# Replacements in an antibody Fv against a Lysobacter HicB-like antitoxin

The target is the HicB-like antitoxin of toxin-antitoxin system domain-containing protein from Lysobacter.

Target sequence: MQYFAFVERDANRRYSITLPDFPGCVTEATSLSGITDAAQQAVSVHLARCVTPLGKPLRAEMLPPSFDTREGYWMLVDMAPVIETYPPGVGW

Starting Fv, with VH and VL each numbered sequentially: VH: QVQLKESGPGLVAPSQSLSITCTVSGLSLTNNNINWVRQPPGKGLEWLGMISYAGRETYNSTLKSRLSISKDNSKSQIFLKMNSLQTIDDARYYCVRIFGRGNAFDYWGQGTLVTVSA VL: QAVVTQESALTTSPGETVTLTCRSSTGIDLSKVPVNWVQEKPDHLFTGLIGATDSRIPGVPARFSGSLIGDKAALTITGAQTEDEAIYFCALLHELRYVFGGGTKLTVL

Predicted structure:
């Protein structure tokens, strides 16, 4: 299950990562190789607290246009391992 | 009521394999994730691995080469296999549900003691 | 490999408020990982208390609460009871793997 992440490099050589499918989900990585892990970890924290059912991943045409004016790029991140830690069964 | 019960061999000879069965009642394995945890005598807890409701397996990175987790949804059973046991593997082995919102360790089995001896 | 550190032992008295802490000694930011709390009583009786850092499991007494304090996760027992004497473990979900802390032995005198 692939989700778009918007990646920006800041002045401190850090990577800011925003995940539009997960409202308020923003994180950072200190290297390119750490982006996937950081994104997955941030979504894990988000899903641990979320009561709303997860919808289908946004398609490219659905991505917020506010990102069009920012200097960064979109990448796809596989979230299936993260999502599977939060089963659909009856919970508390 | 939710119950998890581990059944294992008790004693295992060094270098042999361990097989433990977790039998679950009150839960569907198609909707729940089951984890394996161990506690060596007088020591703390060590997470071994998980099998998800969809069948994805995740393992403790230092033990991955020796571990295998599987399940049979229709029998409500989860299986732990560990190869090449040594005395460092002496522990009480638990199956544990981690569930839902909160991702909490909410239901624990009673544990089964495994001793590695000649 | 992630390492999680807890106080080895704490002593409190009935009615007192006590806070147990959980910290990564390998630099994991605990505001970015789910933290769980588990209680161990004699004889190997394990009970989940807290998930997702601050979510109390149904049926757990209200005196138990989870929070973040600086770079640490905390379990606070407000008005400790003699039956709260136990070993308390925290666990982090990091890189889709759980790591337990060493446990805190809480004595209630």
């Amino acid at each position: 299950m692939q989700y778009f992440a918007f990646v920006e490099r800041d002045a401190n050589r850090r990577y800011s990562i925003t995940l539009p499918d997960f409202p308020g989900c923003v994180t950072e990585a200190t290297s390119l190789s750490g982006i996937t892990d950081a994104a997955q970890q941030a979504v894990s924290v988000h899903l641990a607290r979320c009561v709303t059912p997860l919808g289908k991943p946004l398609r490219a045409e659905m991505l917020p246009p506010s990102f069009d004016t920012r200097e960064g790029y979109w990448m796809l991140v596989d979230m299936a391992p993260v999502i599977e830690t939060y089963p659909p069964g009856v919970g508390w | 009521q939710v119950q998890l019960k581990e059944s294992g061999p008790g004693l295992v000879a060094p270098s042999q394999s361990l097989s433990i069965t977790c039998t679950v009642s009150g839960l569907s394995l198609t909707n729940n994730n089951i984890n394996w945890v161990r506690q060596p005598p007088g020591k703390g807890l060590e997470w071994l691995g998980m099998i998800s409701y969809a069948g994805r397996e995740t393992y403790n990175s230092t033990l991955k080469s020796r571990l295998s987790i599987s399940k049979d949804n229709s029998k409500s059973q989860i299986f732990l296999k560990m190869n090449s046991l040594q005395t460092i593997d002496d522990a009480r082995y638990y199956c544990v549900r981690i569930f839902g919102r909160g991702n909490a360790f909410d239901y624990w089995g009673q544990g089964t003691l495994v001793t590695v001896s000649a | 490999q992630a390492v999680v550190t807890q106080e080895s032992a704490l002593t409190t008295s009935p009615g007192e408020t006590v806070t147990l802490t959980c910290r990564s000694s390998t630099g994991i930011d605990l505001s970015k990982v789910p933290v769980n709390w588990v209680q161990e009583k004699p004889d190997h009786l394990f009970t989940g208390l807290i998930g997702a850092t601050d979510s109390r499991i149904p049926g757990v007494p209200a005196r138990f609460s989870g929070s973040l304090i600086g770079d640490k996760a905390a379990l606070t027992i407000t008005g400790a009871q003699t039956e709260d004497e136990a070993i308390y473990f925290c666990a982090l979900l990091h890189e889709l793997r759980y790591v337990f802390g060493g446990g805190t032995k809480l004595t209630v005198l």

All structures and binding outcomes described here are computed rather than measured.

## VH Tyr53Phe + VH Phe99Asp

This mutant removes a hydroxyl from CDR-H2 and puts an acid in CDR-H3 of the starting Fv, which has no reliably modelled binding mode. Predicted affinity is lower. The mutant cannot be placed reliably either, so contacts offer no explanation, and the starting Fv remains the template.

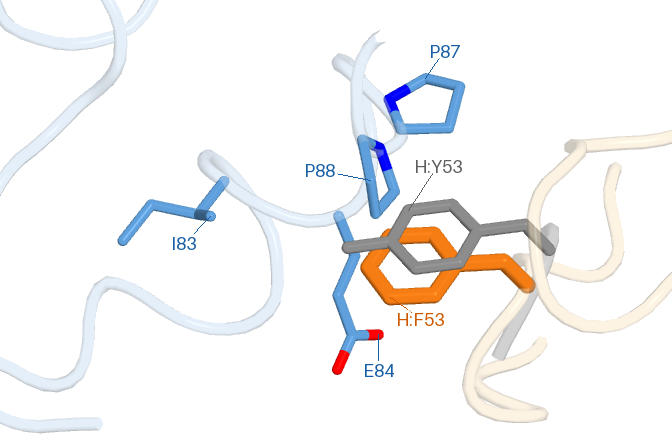
VH Tyr53Phe, with the old side chain in gray, the new in orange, and target Ile83, Glu84, Pro87 and Pro88 in blue. Each close-up shows one of several predicted models, with close polar atoms joined by dashes; a bond that most other predictions lack is treated as absent in the text.

## VL Pro34Leu + VL Leu93Phe

These CDR-L1 and CDR-L3 positions have no assignable contacts in the template. The pair gives higher predicted affinity and is carried forward. VL Leu34 rests against target Val45 and Ala48, while the VL Phe93 backbone hydrogen-bonds to target Gln41. Leucine plausibly suits this nonpolar helix face, although neither replacement is tested alone.

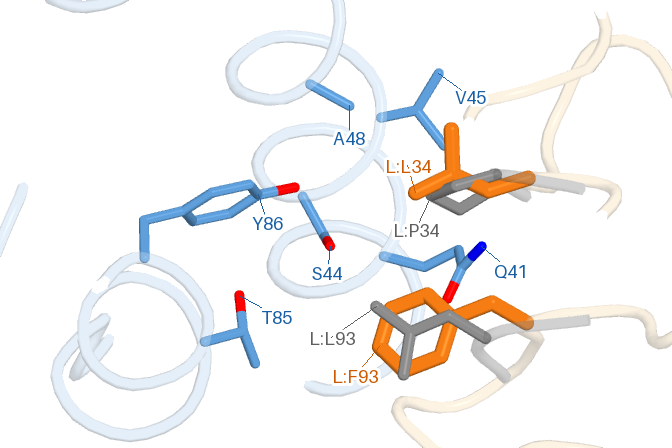
VL Pro34Leu + VL Leu93Phe beside target Gln41, Ser44, Val45 and Ala48.

## VH Arg101Val + VL Lys32Arg

VH Arg101 in CDR-H3 lies against target Trp92, and VL Lys32 in CDR-L1 makes a backbone hydrogen bond to target Gln41. Predicted affinity is higher, making this the template. VL Arg32 keeps that bond and adds packing and a salt bridge with target Glu28, while VH Val101 only grazes the target. The new charge pair may contribute, as may rearranged VH hydrogen bonds to the backbone of target Glu84 and Thr85.

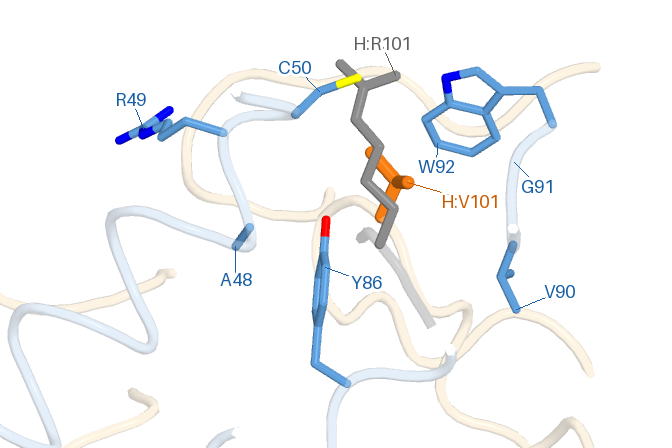
VH Arg101Val near target Ala48, Tyr86 and Trp92.

## VH Asn33Ser + VH Met50Leu

VH Asn33 in CDR-H1 hydrogen-bonds to the backbone of target Thr85, a residue that VH Met50 in CDR-H2 also touches. Predicted affinity is about the same, and the template stays. VH Ser33 preserves the bond, whereas VH Leu50 loses steady contact, suggesting that the methionine's packing is dispensable.

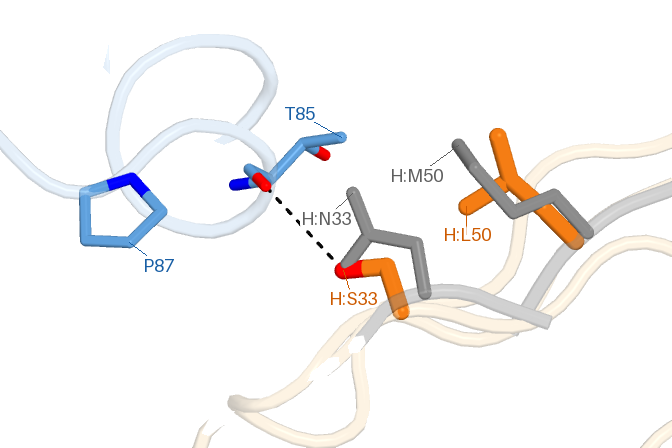
VH Asn33Ser + VH Met50Leu with target Thr85 and Pro87.

## VH Tyr53Met + VL Ala52Trp

VH Tyr53 covers target Glu84 through Pro88 and hydrogen-bonds to the Ile83 backbone. In CDR-L2, the VL Ala52 backbone bonds to target Arg49. The mutant has similar predicted affinity and is not adopted. VH Met53 covers only target Thr85 through Pro87, and both bonds disappear, but VL Trp52 may compensate by packing against target Ala48 and Tyr86.

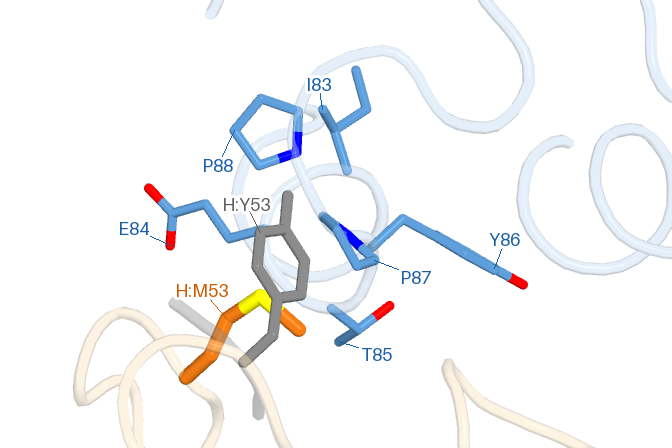
VH Tyr53Met along target Ile83 through Pro88.

## VL Arg32Lys + VL Pro58Asp

VL Arg32 pairs with target Glu28, and VL Pro58 in CDR-L2 touches target Trp92. With predicted affinity essentially unchanged, the template is retained. VL Lys32 also forms the salt bridge here, so either base appears adequate. VL Asp58 makes no lasting contact, a loss perhaps offset by new VH hydrogen bonds to target Tyr86.

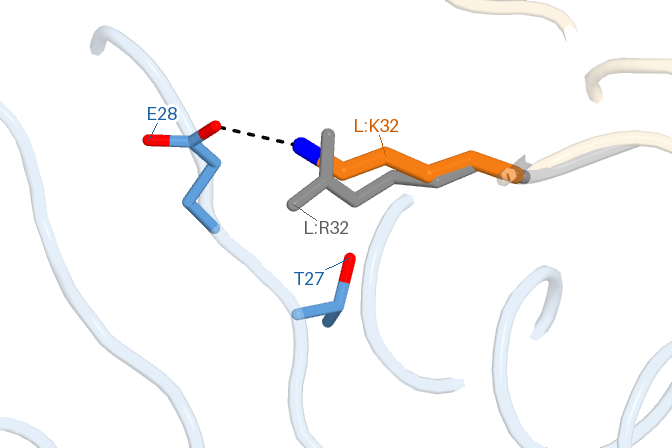
VL Arg32Lys beside target Thr27 and Glu28.

## VL Leu34Pro + VL His94Tyr

VL Leu34 sits on target Val45 and Ala48, while VL His94 in CDR-L3 brushes target Gln41. Predicted affinity is far lower, and the mutant is discarded. No dependable binding mode remains. Restoring proline probably removes useful helix packing, though the tyrosine may share responsibility.

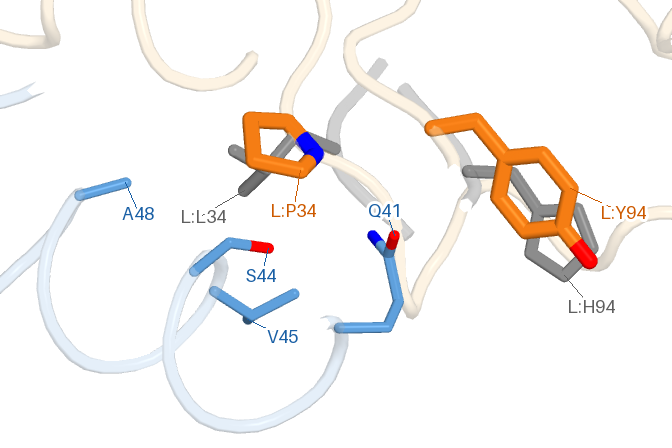
VL Leu34Pro + VL His94Tyr with target Gln41, Ser44, Val45 and Ala48.

## VH Ser52Tyr + VL Arg32Thr

VH Ser52 in CDR-H2 hydrogen-bonds to the target Glu84 backbone and touches Thr85; VL Arg32 pairs with target Glu28. Replacing both gives much lower predicted affinity, so the template stands. The complex can no longer be modelled confidently. Tyrosine may crowd the serine's site, and threonine cannot form a salt bridge.

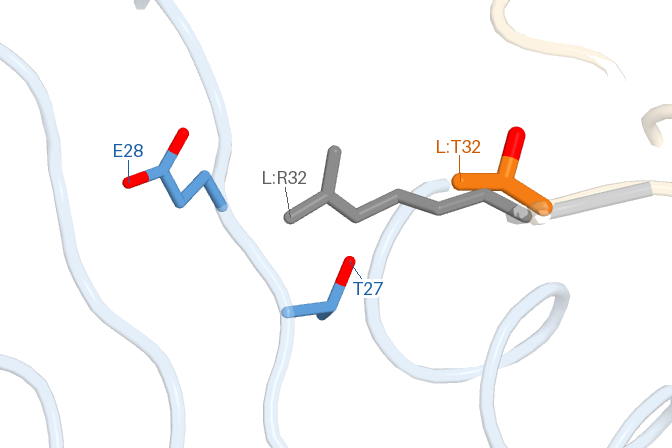
VL Arg32Thr near target Thr27 and Glu28.

## VH Tyr53Phe + VH Gly100Asn

VH Tyr53 bonds to the target Ile83 backbone and covers Glu84 through Pro88, while VH Gly100 in CDR-H3 skims target Tyr86, Pro87 and Val90. Predicted affinity is higher, and the mutant becomes the template. VH Phe53 keeps the packing without the hydrogen bond, and VH Asn100 settles against target Tyr86 and Pro87. The ring seems to matter more than its hydroxyl, and asparagine may fill space that glycine leaves empty.

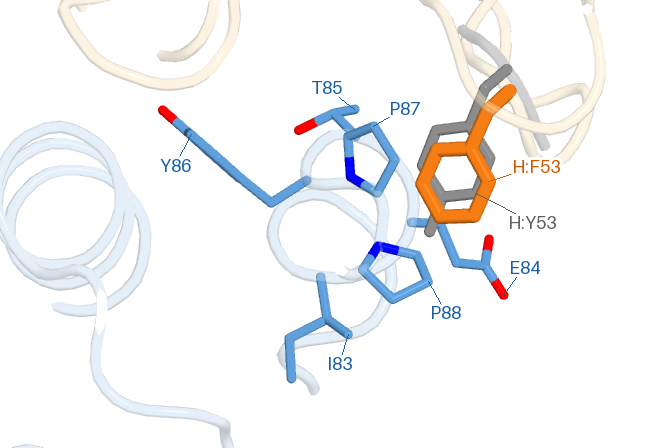
VH Tyr53Phe alongside target Ile83 through Pro88.

## VH Arg97Pro + VH Phe99Leu

In CDR-H3, VH Arg97 has no persistent target contact, while VH Phe99 lies against target Val90, Gly91 and Trp92. The pair is rejected, with far lower predicted affinity. VH Leu99 still reaches target Val90 and Trp92, but VL Glu95 approaches the like-charged target Asp37. VH Pro97 makes no steady contact and may act indirectly by distorting the loop base.

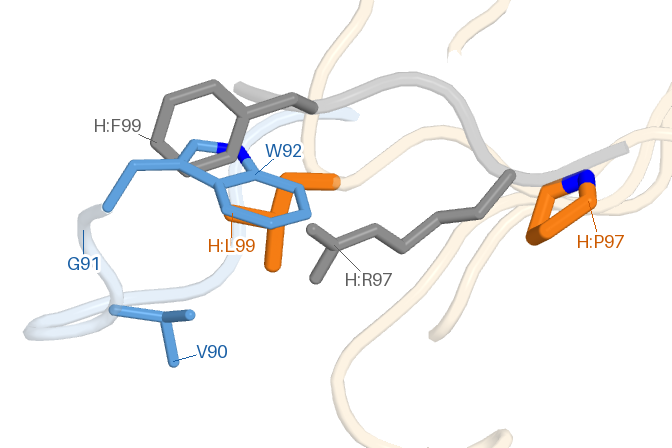
VH Arg97Pro + VH Phe99Leu with target Val90, Gly91 and Trp92.

## VL Leu34Phe + VL Ala52Thr

VL Leu34 contacts target Val45 and Ala48, and the VL Ala52 backbone bonds to target Arg49. Predicted affinity is much lower, and neither replacement is kept. VL Phe34 meets the same partners, but VL Thr52 loses the bond, and VL Glu95 again nears target Asp37. The altered shapes may shift how VL sits on the helix.

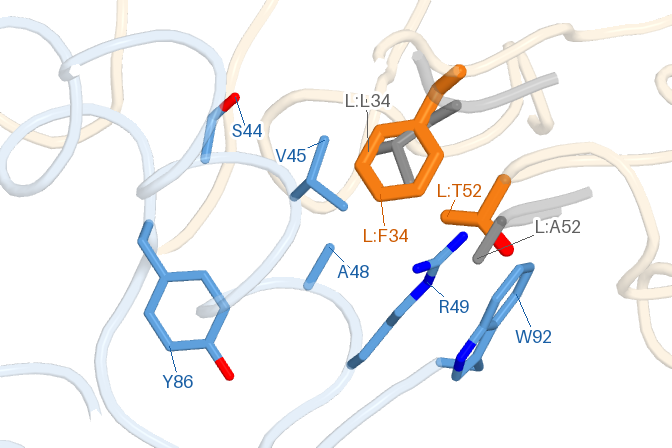
VL Leu34Phe + VL Ala52Thr beside target Val45, Ala48 and Arg49.

## VL Val33Ile + VL Phe93Arg

VL Val33 in CDR-L1 lightly touches target Gln41, Val45 and Arg49. VL Phe93 rests on target Ser44 and bonds through its backbone to Gln41. Far lower predicted affinity leaves the template in place. VL Ile33 stays marginal, while VL Arg93 adds hydrogen bonds to target Ser44 and Thr85. These may not repay the cost of desolvating a charge, and VL Glu95 also approaches target Asp37.

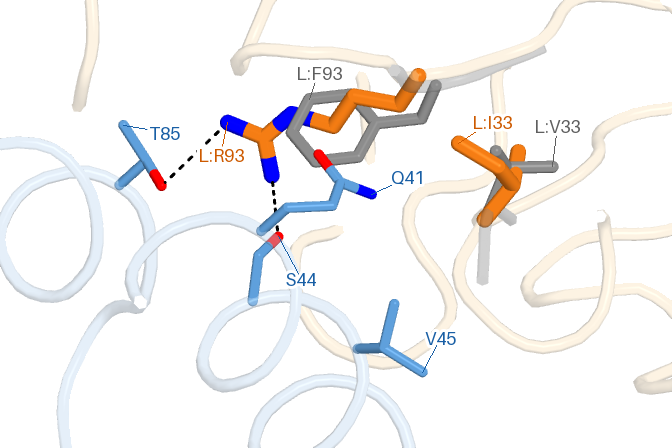
VL Val33Ile + VL Phe93Arg near target Gln41, Ser44, Val45 and Thr85.

## VH Phe99Ile + VL Val33Glu

VH Phe99 contacts target Val90 through Trp92, and VL Val33 grazes the helix bearing target Gln41. Predicted affinity is comparable, so the template stays. VH Ile99 gives up that packing, while VL Glu33 hydrogen-bonds to target Gln41. Backbone bonds elsewhere are both gained and lost, and the changes may cancel.

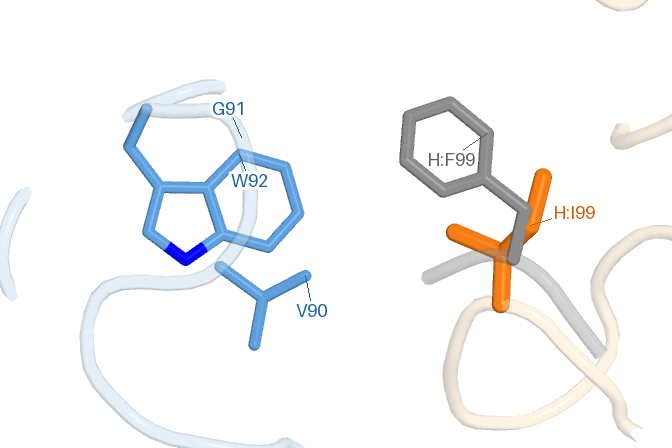
VH Phe99Ile with target Val90, Gly91 and Trp92.

## VH Phe53Ile + VH Asn100Thr

VH Phe53 spans target Glu84 through Pro88, and VH Asn100 touches target Tyr86 and Pro87. The mutant shows lower predicted affinity and is set aside. VH Ile53 reaches only target Tyr86 and Pro87. A new hydrogen bond from VH Thr100 to the target Thr85 backbone apparently fails to offset contacts lost here and at VH Arg56.

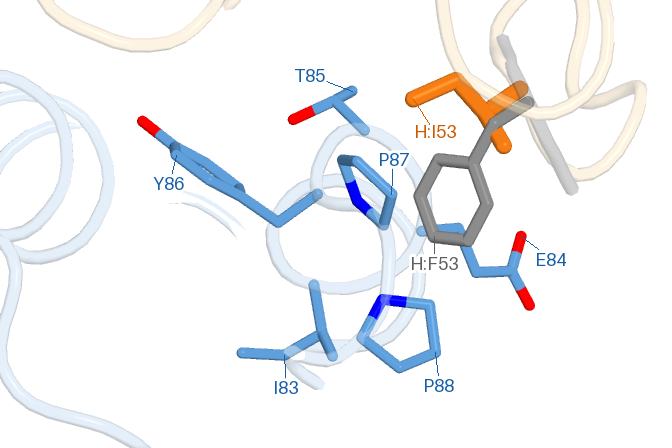
VH Phe53Ile along target Ile83 through Pro88.

## VH Arg56Asn + VH Arg97Lys

VH Arg56 in CDR-H2 forms a salt bridge with target Glu84 and contacts Ala80 and Pro81, whereas VH Arg97 has no stable target partner. Predicted affinity is far lower, and the template is unchanged. VH Asn56 manages only a hydrogen bond to target Glu84. Losing the charge pair is a likely cause, but VH Lys97 may also unsettle CDR-H3.

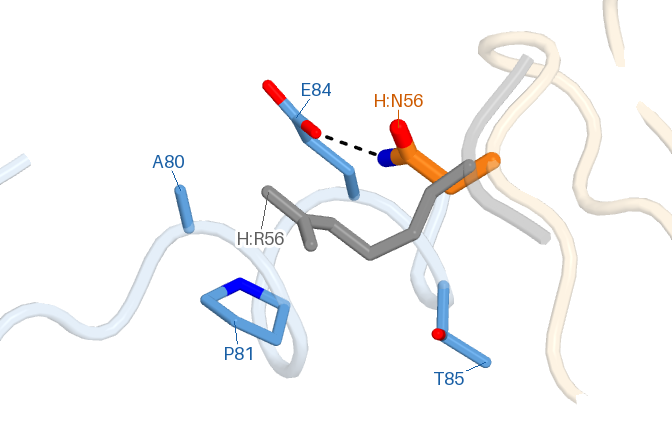
VH Arg56Asn beside target Ala80, Pro81, Glu84 and Thr85.

## VH Phe99Val + VH Gly102Pro

In CDR-H3, VH Phe99 lies on target Val90 through Trp92, and VH Gly102 shares a backbone hydrogen bond with target Ala48. Predicted affinity is higher, and both replacements are kept. Those interactions disappear, but VH Val101 now packs against target Cys50 and Val51, and VL Asp54 forms a salt bridge with target Arg49. VH Val99 and VH Pro102 scarcely engage the target, so the benefit probably comes from reshaping the loop.

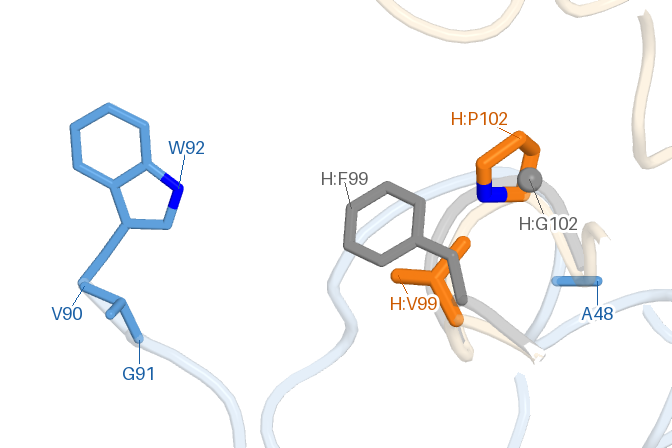
VH Phe99Val + VH Gly102Pro near target Ala48, Val90, Gly91 and Trp92.

## The resulting Fv and the target's preferences

This last template is the best overall, with a confidently modelled interface and far higher predicted affinity than the starting Fv. It carries VH Tyr53Phe + Phe99Val + Gly100Asn + Arg101Val + Gly102Pro and VL Lys32Arg + Pro34Leu + Leu93Phe.

Final Fv: VH: QVQLKESGPGLVAPSQSLSITCTVSGLSLTNNNINWVRQPPGKGLEWLGMISFAGRETYNSTLKSRLSISKDNSKSQIFLKMNSLQTIDDARYYCVRIVNVPNAFDYWGQGTLVTVSA VL: QAVVTQESALTTSPGETVTLTCRSSTGIDLSRVLVNWVQEKPDHLFTGLIGATDSRIPGVPARFSGSLIGDKAALTITGAQTEDEAIYFCALFHELRYVFGGGTKLTVL

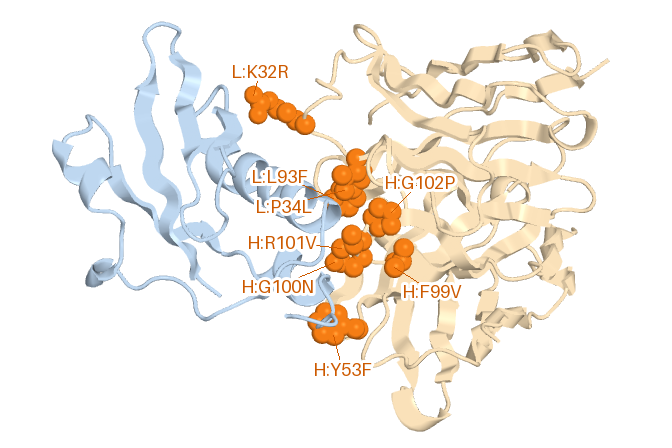
The final complex, with the target in pale blue, the Fv in pale orange, and side chains that differ from the start as orange spheres.

Because replacements come in pairs, preferences at single positions are inferences. Along target Gln41 through Val51, the predictions favor nonpolar side chains: leucine at VL 34, phenylalanine at VL 93 and valine at VH 101. Against target Glu84 through Pro88, they favor an aromatic ring at VH 53, asparagine at VH 100, and small polar residues at VH 33 and VH 52 that bond to the target backbone. Complementary charges complete the interface, with a base at VL 32 for target Glu28, arginine at VH 56 for target Glu84, and aspartate at VL 54 for target Arg49.

Packing against target Val90 through Trp92 appears dispensable. The predictions disfavor mutants that put proline or phenylalanine at VL 34, bulk at VH 52 or arginine at VL 93. They also argue against removing the salt-bridging bases, replacing VH Arg97, or bringing VL Glu95 close to target Asp37.